A phenylalanine on one of the target's strands is the landmark of this site, with leucines nearby and histidine-bearing loops farther along the surface. The target is Ala-tRNA(Pro) deacylase from Hyphomicrobiales, possibly a single domain of it, and the binder is a 76-residue minibinder. Every structure and every change in binding described here is computed, not measured.

Target sequence: MPHTPDTLLAFLAQNDISGTTYEHPPVHTVAESQALRGDIPGAHTKNLFLRDGKKTYFLLTLAEDTPVNLKALRGPLGAKGSLSFASPEALMEHLGILPGSVSLLALANDTEGRVRFAIDAALMRADFVGCHPLTNARTTVLTPEALRAFFRLTGHDAVEVEIPPAGEA

Starting binder: SARAATLRYLSPERRARVERALARHPEIARRFDRLARREGAVQIDVNPRGNVVIYLLEEDGTVELTVIGPEIPKRQ

Co-folded model of the target and the binder:
Amino acid sequence: MPHTPDTLLAFLAQNDISGTTYEHPPVHTVAESQALRGDIPGAHTKNLFLRDGKKTYFLLTLAEDTPVNLKALRGPLGAKGSLSFASPEALMEHLGILPGSVSLLALANDTEGRVRFAIDAALMRADFVGCHPLTNARTTVLTPEALRAFFRLTGHDAVEVEIPPAGEA
Amino acid sequence: SARAATLRYLSPERRARVERALARHPEIARRFDRLARREGAVQIDVNPRGNVVIYLLEEDGTVELTVIGPEIPKRQ
Repeated sequence: MPHTPDTLLAFLAQNDISGTTYEHPPVHTVAESQALRGDIPGAHTKNLFLRDGKKTYFLLTLAEDTPVNLKALRGPLGAKGSLSFASPEALMEHLGILPGSVSLLALANDTEGRVRFAIDAALMRADFVGCHPLTNARTTVLTPEALRAFFRLTGHDAVEVEIPPAGEA
Repeated sequence: SARAATLRYLSPERRARVERALARHPEIARRFDRLARREGAVQIDVNPRGNVVIYLLEEDGTVELTVIGPEIPKRQ
């Protein structure tokens, strides 16, 4: 069974993955979203669930505002053939989530380590990284060191990727 | 339709938000509908601020991002 938000947070705690989880209501306006952002530390992220030409699956986590070109990412990711978005069916099969819930913490559902994980190297240089624990009503804030422990715990050899500057990817 | 297939996994509320945004932005809607016909060209997510985010994969590899912000409920 895939993790729930509560079982995921318990899993982190049971395995000494230090993080601070903030509760926040679902926001319905831009004003509500802006009012919450200053109270929760951590770099904001976006997550792309990808497939290459050999049906190898990748989860790429990067800074929210970083432009992406998937052709430029084939080499750094070690992809074979073209990268494209994976289907919602593959998302459920491999990460146990639906669209709208993607976060690197979903790697806890990939118990056999079959999804290749990559993360923007800039995030691993930040003081904190904010991740949804399988719900958009919470944010779990983790240091890069806690993230590395999480990747090891879940059997993922994370690739730290230098994303090209805006407009060059 | 390709649009319906792409949106099928969204909650009814989120699906309605996307449909309203596409109705307000015909150029985005045309691009969305064209790209939705291509397998793997669209990803839909929610960002940390709670906004629906649509990622569109163009043929040159560029990932374009369309953010559909929260709508203010008029009845509350």

That phenylalanine is the target's F85. In the starting design, binder residues Q43, Y55, L57 and V63 gather around it, while the binder's third strand makes backbone hydrogen bonds to the target's V68 and L70. Each trial makes substitutions in the parent, the best design so far, and is compared with it.

## Trial 1: positions 40 and 43

What happens with G40Y in a binder loop and Q43G in the first strand?

Result: The pair is predicted to destabilize the complex greatly. Y40 keeps the glycine's backbone hydrogen bond to target F85 and adds packing against target R51, F85 and S87. However, Q43 hydrogen-bonds to the backbone of target N47 and F49 and rests against F85, whereas G43 only grazes that ring. Losing this polar anchor may outweigh the new packing, though neither substitution is tested alone. The parent stays.

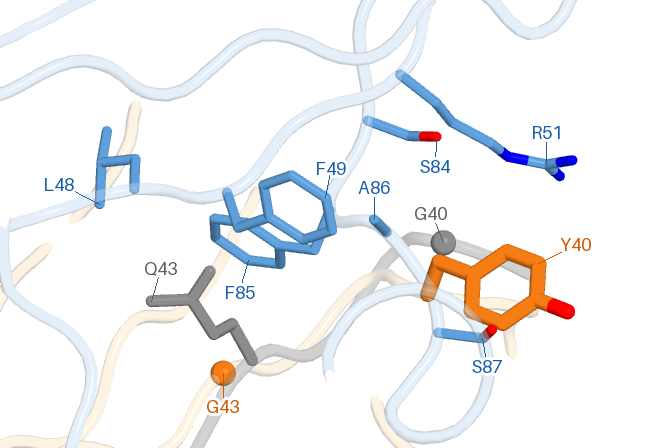
G40Y and Q43G near target F49, R51, F85 and S87, with old side chains gray, new ones orange and target residues blue. Throughout, dashed lines are the polar contacts of just the one model drawn; some don't hold up in repeat predictions, and the text doesn't count them.

## Trial 2: positions 39, 55, 59 and 63

How does the binder fare with E39D and E59R in loops, and Y55F and V63A in strands?

Result: This variant is less likely to bind, by the model. D39 preserves the salt bridge with target R51, and R59 the backbone hydrogen bond to target K71. F55, lacking the tyrosine hydroxyl, no longer touches target K46. A63 keeps its backbone bond to target V68 but gives up packing with V68 and F85. Thinner coverage of this largely hydrophobic patch is a plausible cause, and the set is dropped.

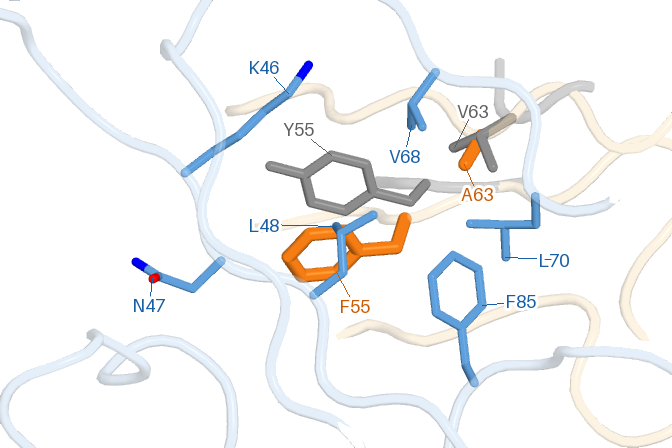
V63A and Y55F beside target K46, L48, V68, L70 and F85.

## Trial 3: positions 41, 57, 59 and 60

What follows from L57R in the second strand, with the loop substitutions A41L, E59Q and D60E?

Result: The combination is computed to be highly unfavorable. The model cannot place this binder reliably, so its new contacts are unknown. In the parent, L57 lies against target L70, S84 and F85, where a long, charged arginine could be hard to accommodate. That is only one candidate among the substitutions, and none is kept.

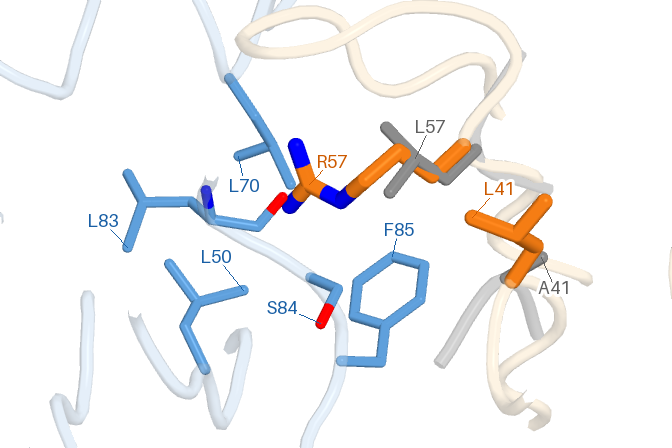
L57R and A41L, laid onto the parent's pose, near target L70, S84 and F85.

## Trial 4: positions 40, 44, 61 and 62

What do G40K, I44V, G61Y and T62L do together?

Result: By the model, binding becomes far less likely, and no dependable pose emerges. In the parent, I44 and T62 hardly reach the target, but G40 and G61 make backbone hydrogen bonds to target F85 and L70, respectively. Glycine permits close approaches and backbone angles that larger residues resist, so replacing both may disrupt the fold or the docking. The parent is unchanged.

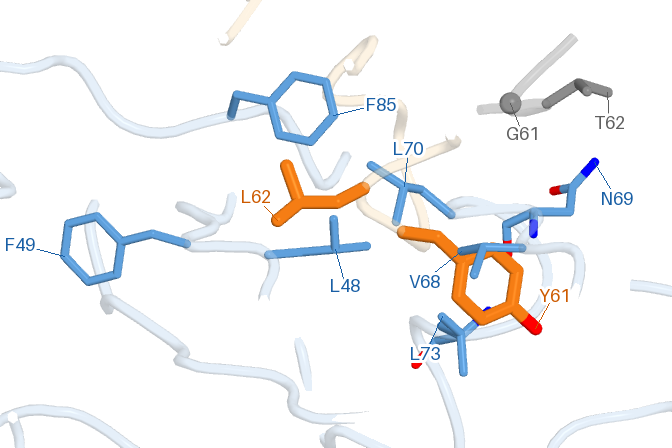
G61Y and T62L, laid onto the parent's pose, near target V68, N69, L70 and F85.

## Trial 5: positions 48 and 59

How do the loop substitutions P48E and E59D affect the complex?

Result: They are predicted to stabilize it. P48 only brushes target H44, T45 and H132. E48 hydrogen-bonds to target H44 and makes backbone hydrogen bonds with target H24 and H132, although it also brings a negative charge near target E64. D59 keeps the backbone bond to target K71. The gain probably comes from engaging the histidines, since position 59 shows no new contact. Both substitutions enter the parent.

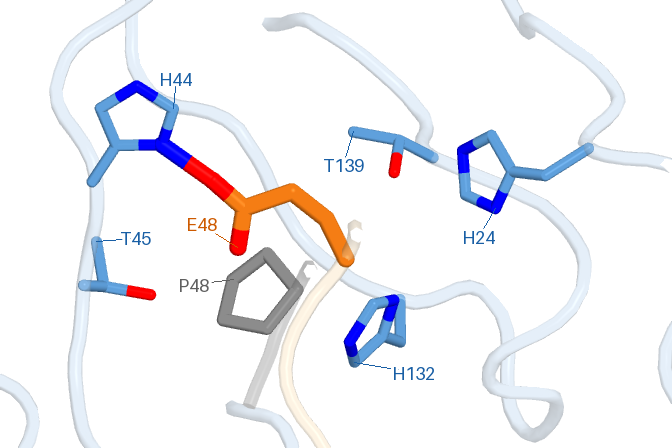
P48E among target H24, H44, T45 and H132.

## Trial 6: positions 48 and 71

What is the effect of E48W and E71D, both in binder loops?

Result: This pair is computed to be favorable. W48 keeps the backbone bond with target H24, loses the one with H132, and lays its ring against target I40 and H44. It also hydrogen-bonds to target E64, replacing a like-charge encounter. Tryptophan's broad face and ring NH suit this mix of nonpolar surface and acid. Binder position 71 remains at the fringe near target H28, so W48 is the likelier contributor. Both are carried forward.

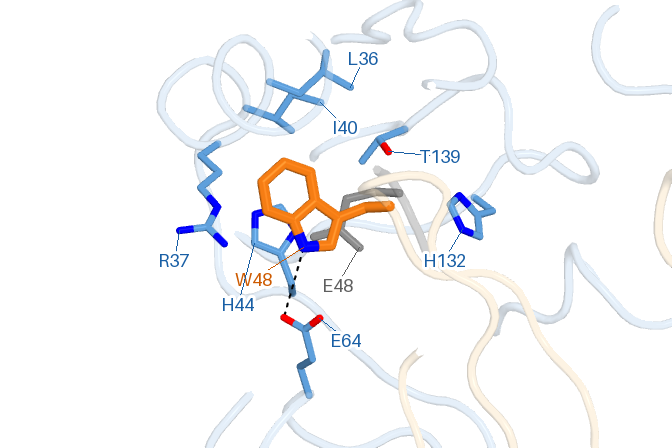
E48W beside target I40, H44, E64 and H132.

## Trial 7: positions 8 and 70

What comes of R8K in the first helix and P70F in a loop?

Result: Predicted stability is essentially unchanged. Binder P70 touches target H28 and T29, and F70 extends that contact to target V27, V30 and S33. Meanwhile, K8 fails to maintain the arginine's salt bridge with target E89, and binder E13 leaves target H28. Gains and losses may cancel, or each may matter little. The parent stays.

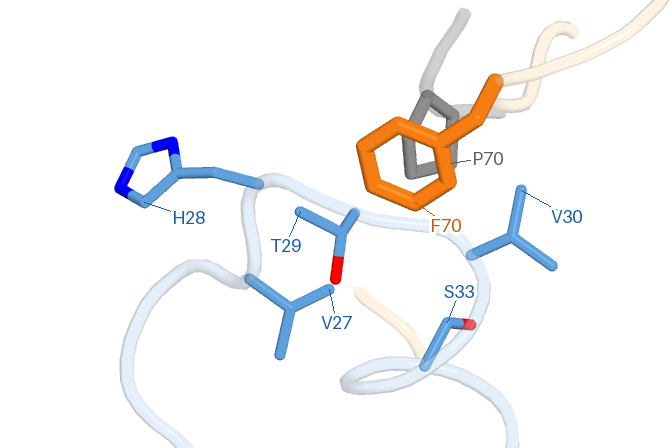
P70F beside target V27, H28, T29, V30 and S33.

## Trial 8: positions 57 and 60

How does the design respond to L57I in the second strand and D60N in the following loop?

Result: The substitutions are predicted to destabilize the complex. I57 still touches target L70, S84 and F85, and N60 retains the backbone bond to target N69. Nearby, binder T62 gains a hydrogen bond to N69, while binder V63 loses contact with F85. Isoleucine branches closer to the backbone than leucine and may nudge its neighbors, but the contacts explain this result only weakly. Neither substitution is kept.

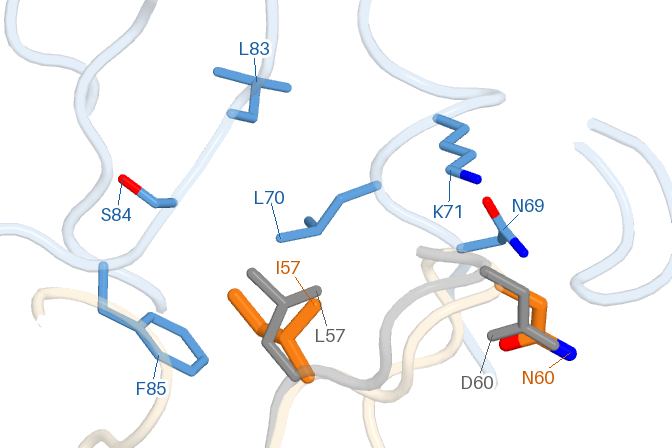
L57I and D60N near target N69, L70, S84 and F85.

## Trial 9: positions 9, 17, 43 and 55

What happens when Y9R, R17P, Q43R and Y55F are combined?

Result: The model finds this variant much less likely to bind and cannot settle on a pose. Each original residue has a role: Y9 covers target P88, L98 and P99; R17 bonds to the backbone of target V27; Q43 bonds to the backbone of target N47 and F49; and Y55 meets target K46, L48 and F85. Proline may also distort the binder's second helix. No single cause can be separated out, and the set is discarded.

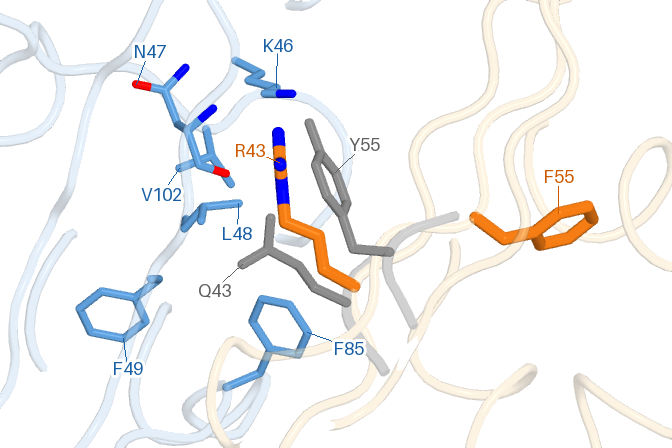
Y55F and Q43R, laid onto the parent's pose, near target K46, N47, L48, F49 and F85.

## Trial 10: positions 13 and 59

What do E13K in the second helix and D59S in a loop change?

Result: Together they are computed to be neutral. K13 touches target H28 just as the glutamate does, despite the reversed charge. S59 keeps the bond to target K71, which uses the binder's backbone and so need not depend on an acidic side chain. The parent keeps E13 and D59.

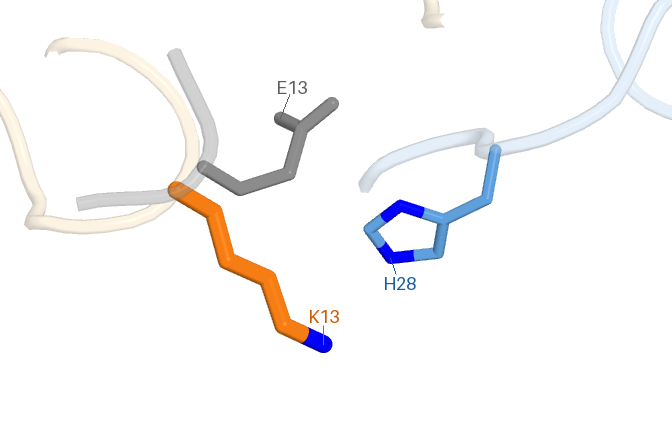
E13K next to target H28.

## Trial 11: positions 49 and 72

How do the loop substitutions R49E and I72V fare?

Result: By the model, binding is about as likely as before. R49 makes only glancing contact, whereas E49 forms a salt bridge with target R37 and a hydrogen bond to target S33. Binder Y9 and W48 also gain bonds to target E89 and H132, respectively. But the smaller V72 withdraws from target V30, and binder E13, R17 and P70 lose contacts along target V27 to T29. These losses may offset the better charge match. The parent stays.

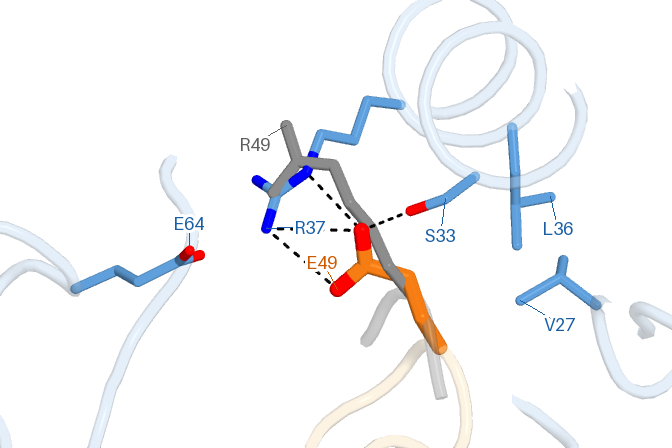
R49E near target V27, S33 and R37.

## Trial 12: positions 61 and 63

What is the effect of G61A and V63P in the third strand?

Result: The change is computed to be unfavorable. A61 preserves the backbone bond to target L70, and P63 still sits against target V68, L70 and F85. Proline has no backbone NH, however, and the backbone bond to V68 disappears. Binder D45 also loses contacts with target G100 and S101, and binder D59 its bond to target K71, while binder D60 gains one to target S82. Proline may be disturbing the strand's fit. The pair is dropped.

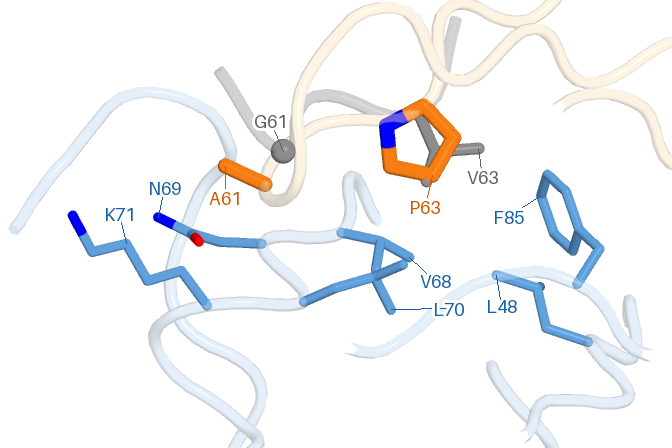
V63P and G61A beside target V68, L70, K71 and F85.

## Trial 13: positions 5, 13, 57 and 74

What follows from A5E and E13A in helices, L57N in the second strand and K74I in a loop?

Result: The set is predicted to stabilize the complex. Positions 5 and 74 have no lasting target contact before or after, and A13 lets go of target H28. N57 still touches target L70 and F85, but no longer S84.

The neighboring segment rearranges. Binder D60, G61 and V63 lose their backbone bonds to target N69, L70 and V68. Instead, binder T62 meets V68 and hydrogen-bonds to the backbone of L70, and binder E64 reaches target K46. This arrangement may fit better, but the gain cannot be assigned to N57 alone. All four substitutions are carried forward.

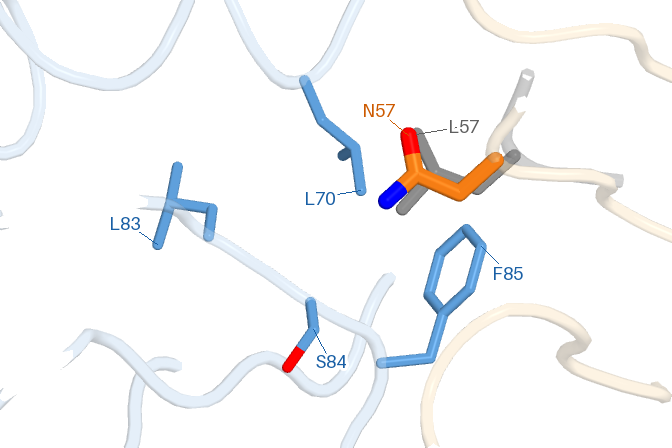
L57N near target L70, L83, S84 and F85.

## Trial 14: positions 9, 44, 48 and 56

How does the binder respond to Y9F and W48F in loops, with I44V and L56Q in strands?

Result: A large destabilization of the complex is predicted. F9 and V44 keep much the same contacts, and Q56 loses a faint touch on target F85. F48 still meets target I40 and H44 and adds T139, but it loses target R37 and, lacking a ring NH, the hydrogen bond to target E64. The third strand also returns to its earlier bonding despite retaining N57, perhaps because Q56 alters the sheet. Either change could contribute, and the parent stays.

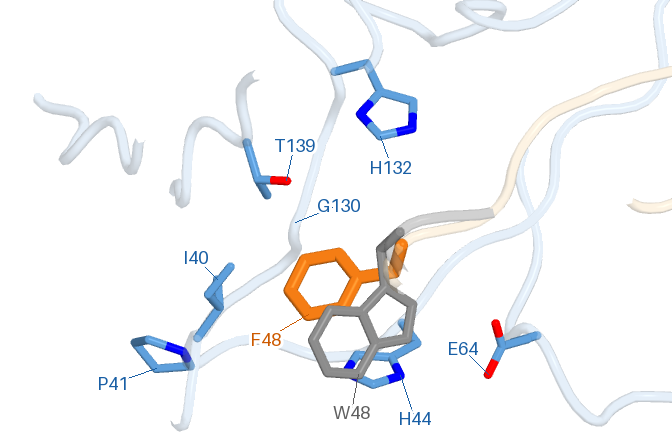
W48F among target I40, H44, E64 and T139.

## Trial 15: positions 48, 57, 59 and 74

What happens with I74L plus W48P, N57L and D59E, which restore starting residues?

Result: This variant is far less likely to bind, by the model. P48 contacts target H24 and H132 but gives up the tryptophan's hold on target R37, I40, H44 and E64. L57 regains target S84, and the third strand again resumes its earlier bonding. E59 still bonds to target K71, and L74 stays clear of the target. Losing the tryptophan is a likely contributor, though it is not isolated. None of these substitutions is kept.

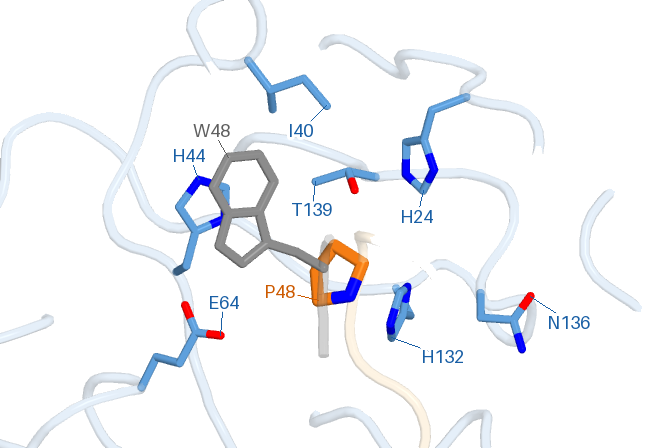
W48P near target H24, I40, H44, E64 and H132.

## The final design

The best design overall comes from trial 13. Relative to the start, it carries A5E, E13A, P48W, L57N, E59D, E71D and K74I. It is predicted to bind far better, and its interface is modelled with confidence.

Final binder: SARAETLRYLSPARRARVERALARHPEIARRFDRLARREGAVQIDVNWRGNVVIYLNEDDGTVELTVIGPDIPIRQ

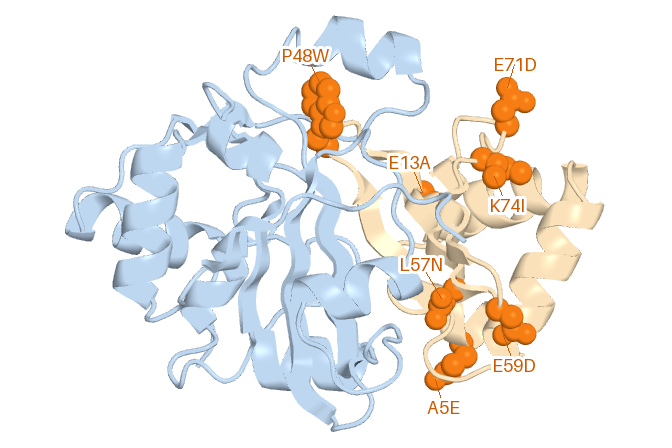
The final complex, with the target pale blue, the binder pale orange and side chains that differ from the start as orange spheres.

## What this target wants

Because substitutions always come in groups, preferences at single positions are inferences. The predictions favor tryptophan at binder position 48, where a large ring covers target I40 and H44 and donates a hydrogen bond to target E64.

Around target F85, they favor keeping binder G40 for close backbone contact, Q43 for hydrogen bonds to the backbone of target N47 and F49, and Y55 for covering target K46, L48 and F85. Along target V68 to K71, the favored design combines a compact, polar N57 with G61, T62 and V63, and binder E64 pairs with target K46. Binder Y9 against target P88, L98 and P99, R8 opposite target E89, and D45 at target G100 to V102 extend the interface.

Binder positions 13 and 59 appear tolerant, and added contacts at 49 or 70 bring no net predicted gain in the combinations tried. The predictions argue against sets that replace Q43 or W48, put bulky residues at 40 or 61, place arginine or isoleucine at 57, or put alanine or proline at 63.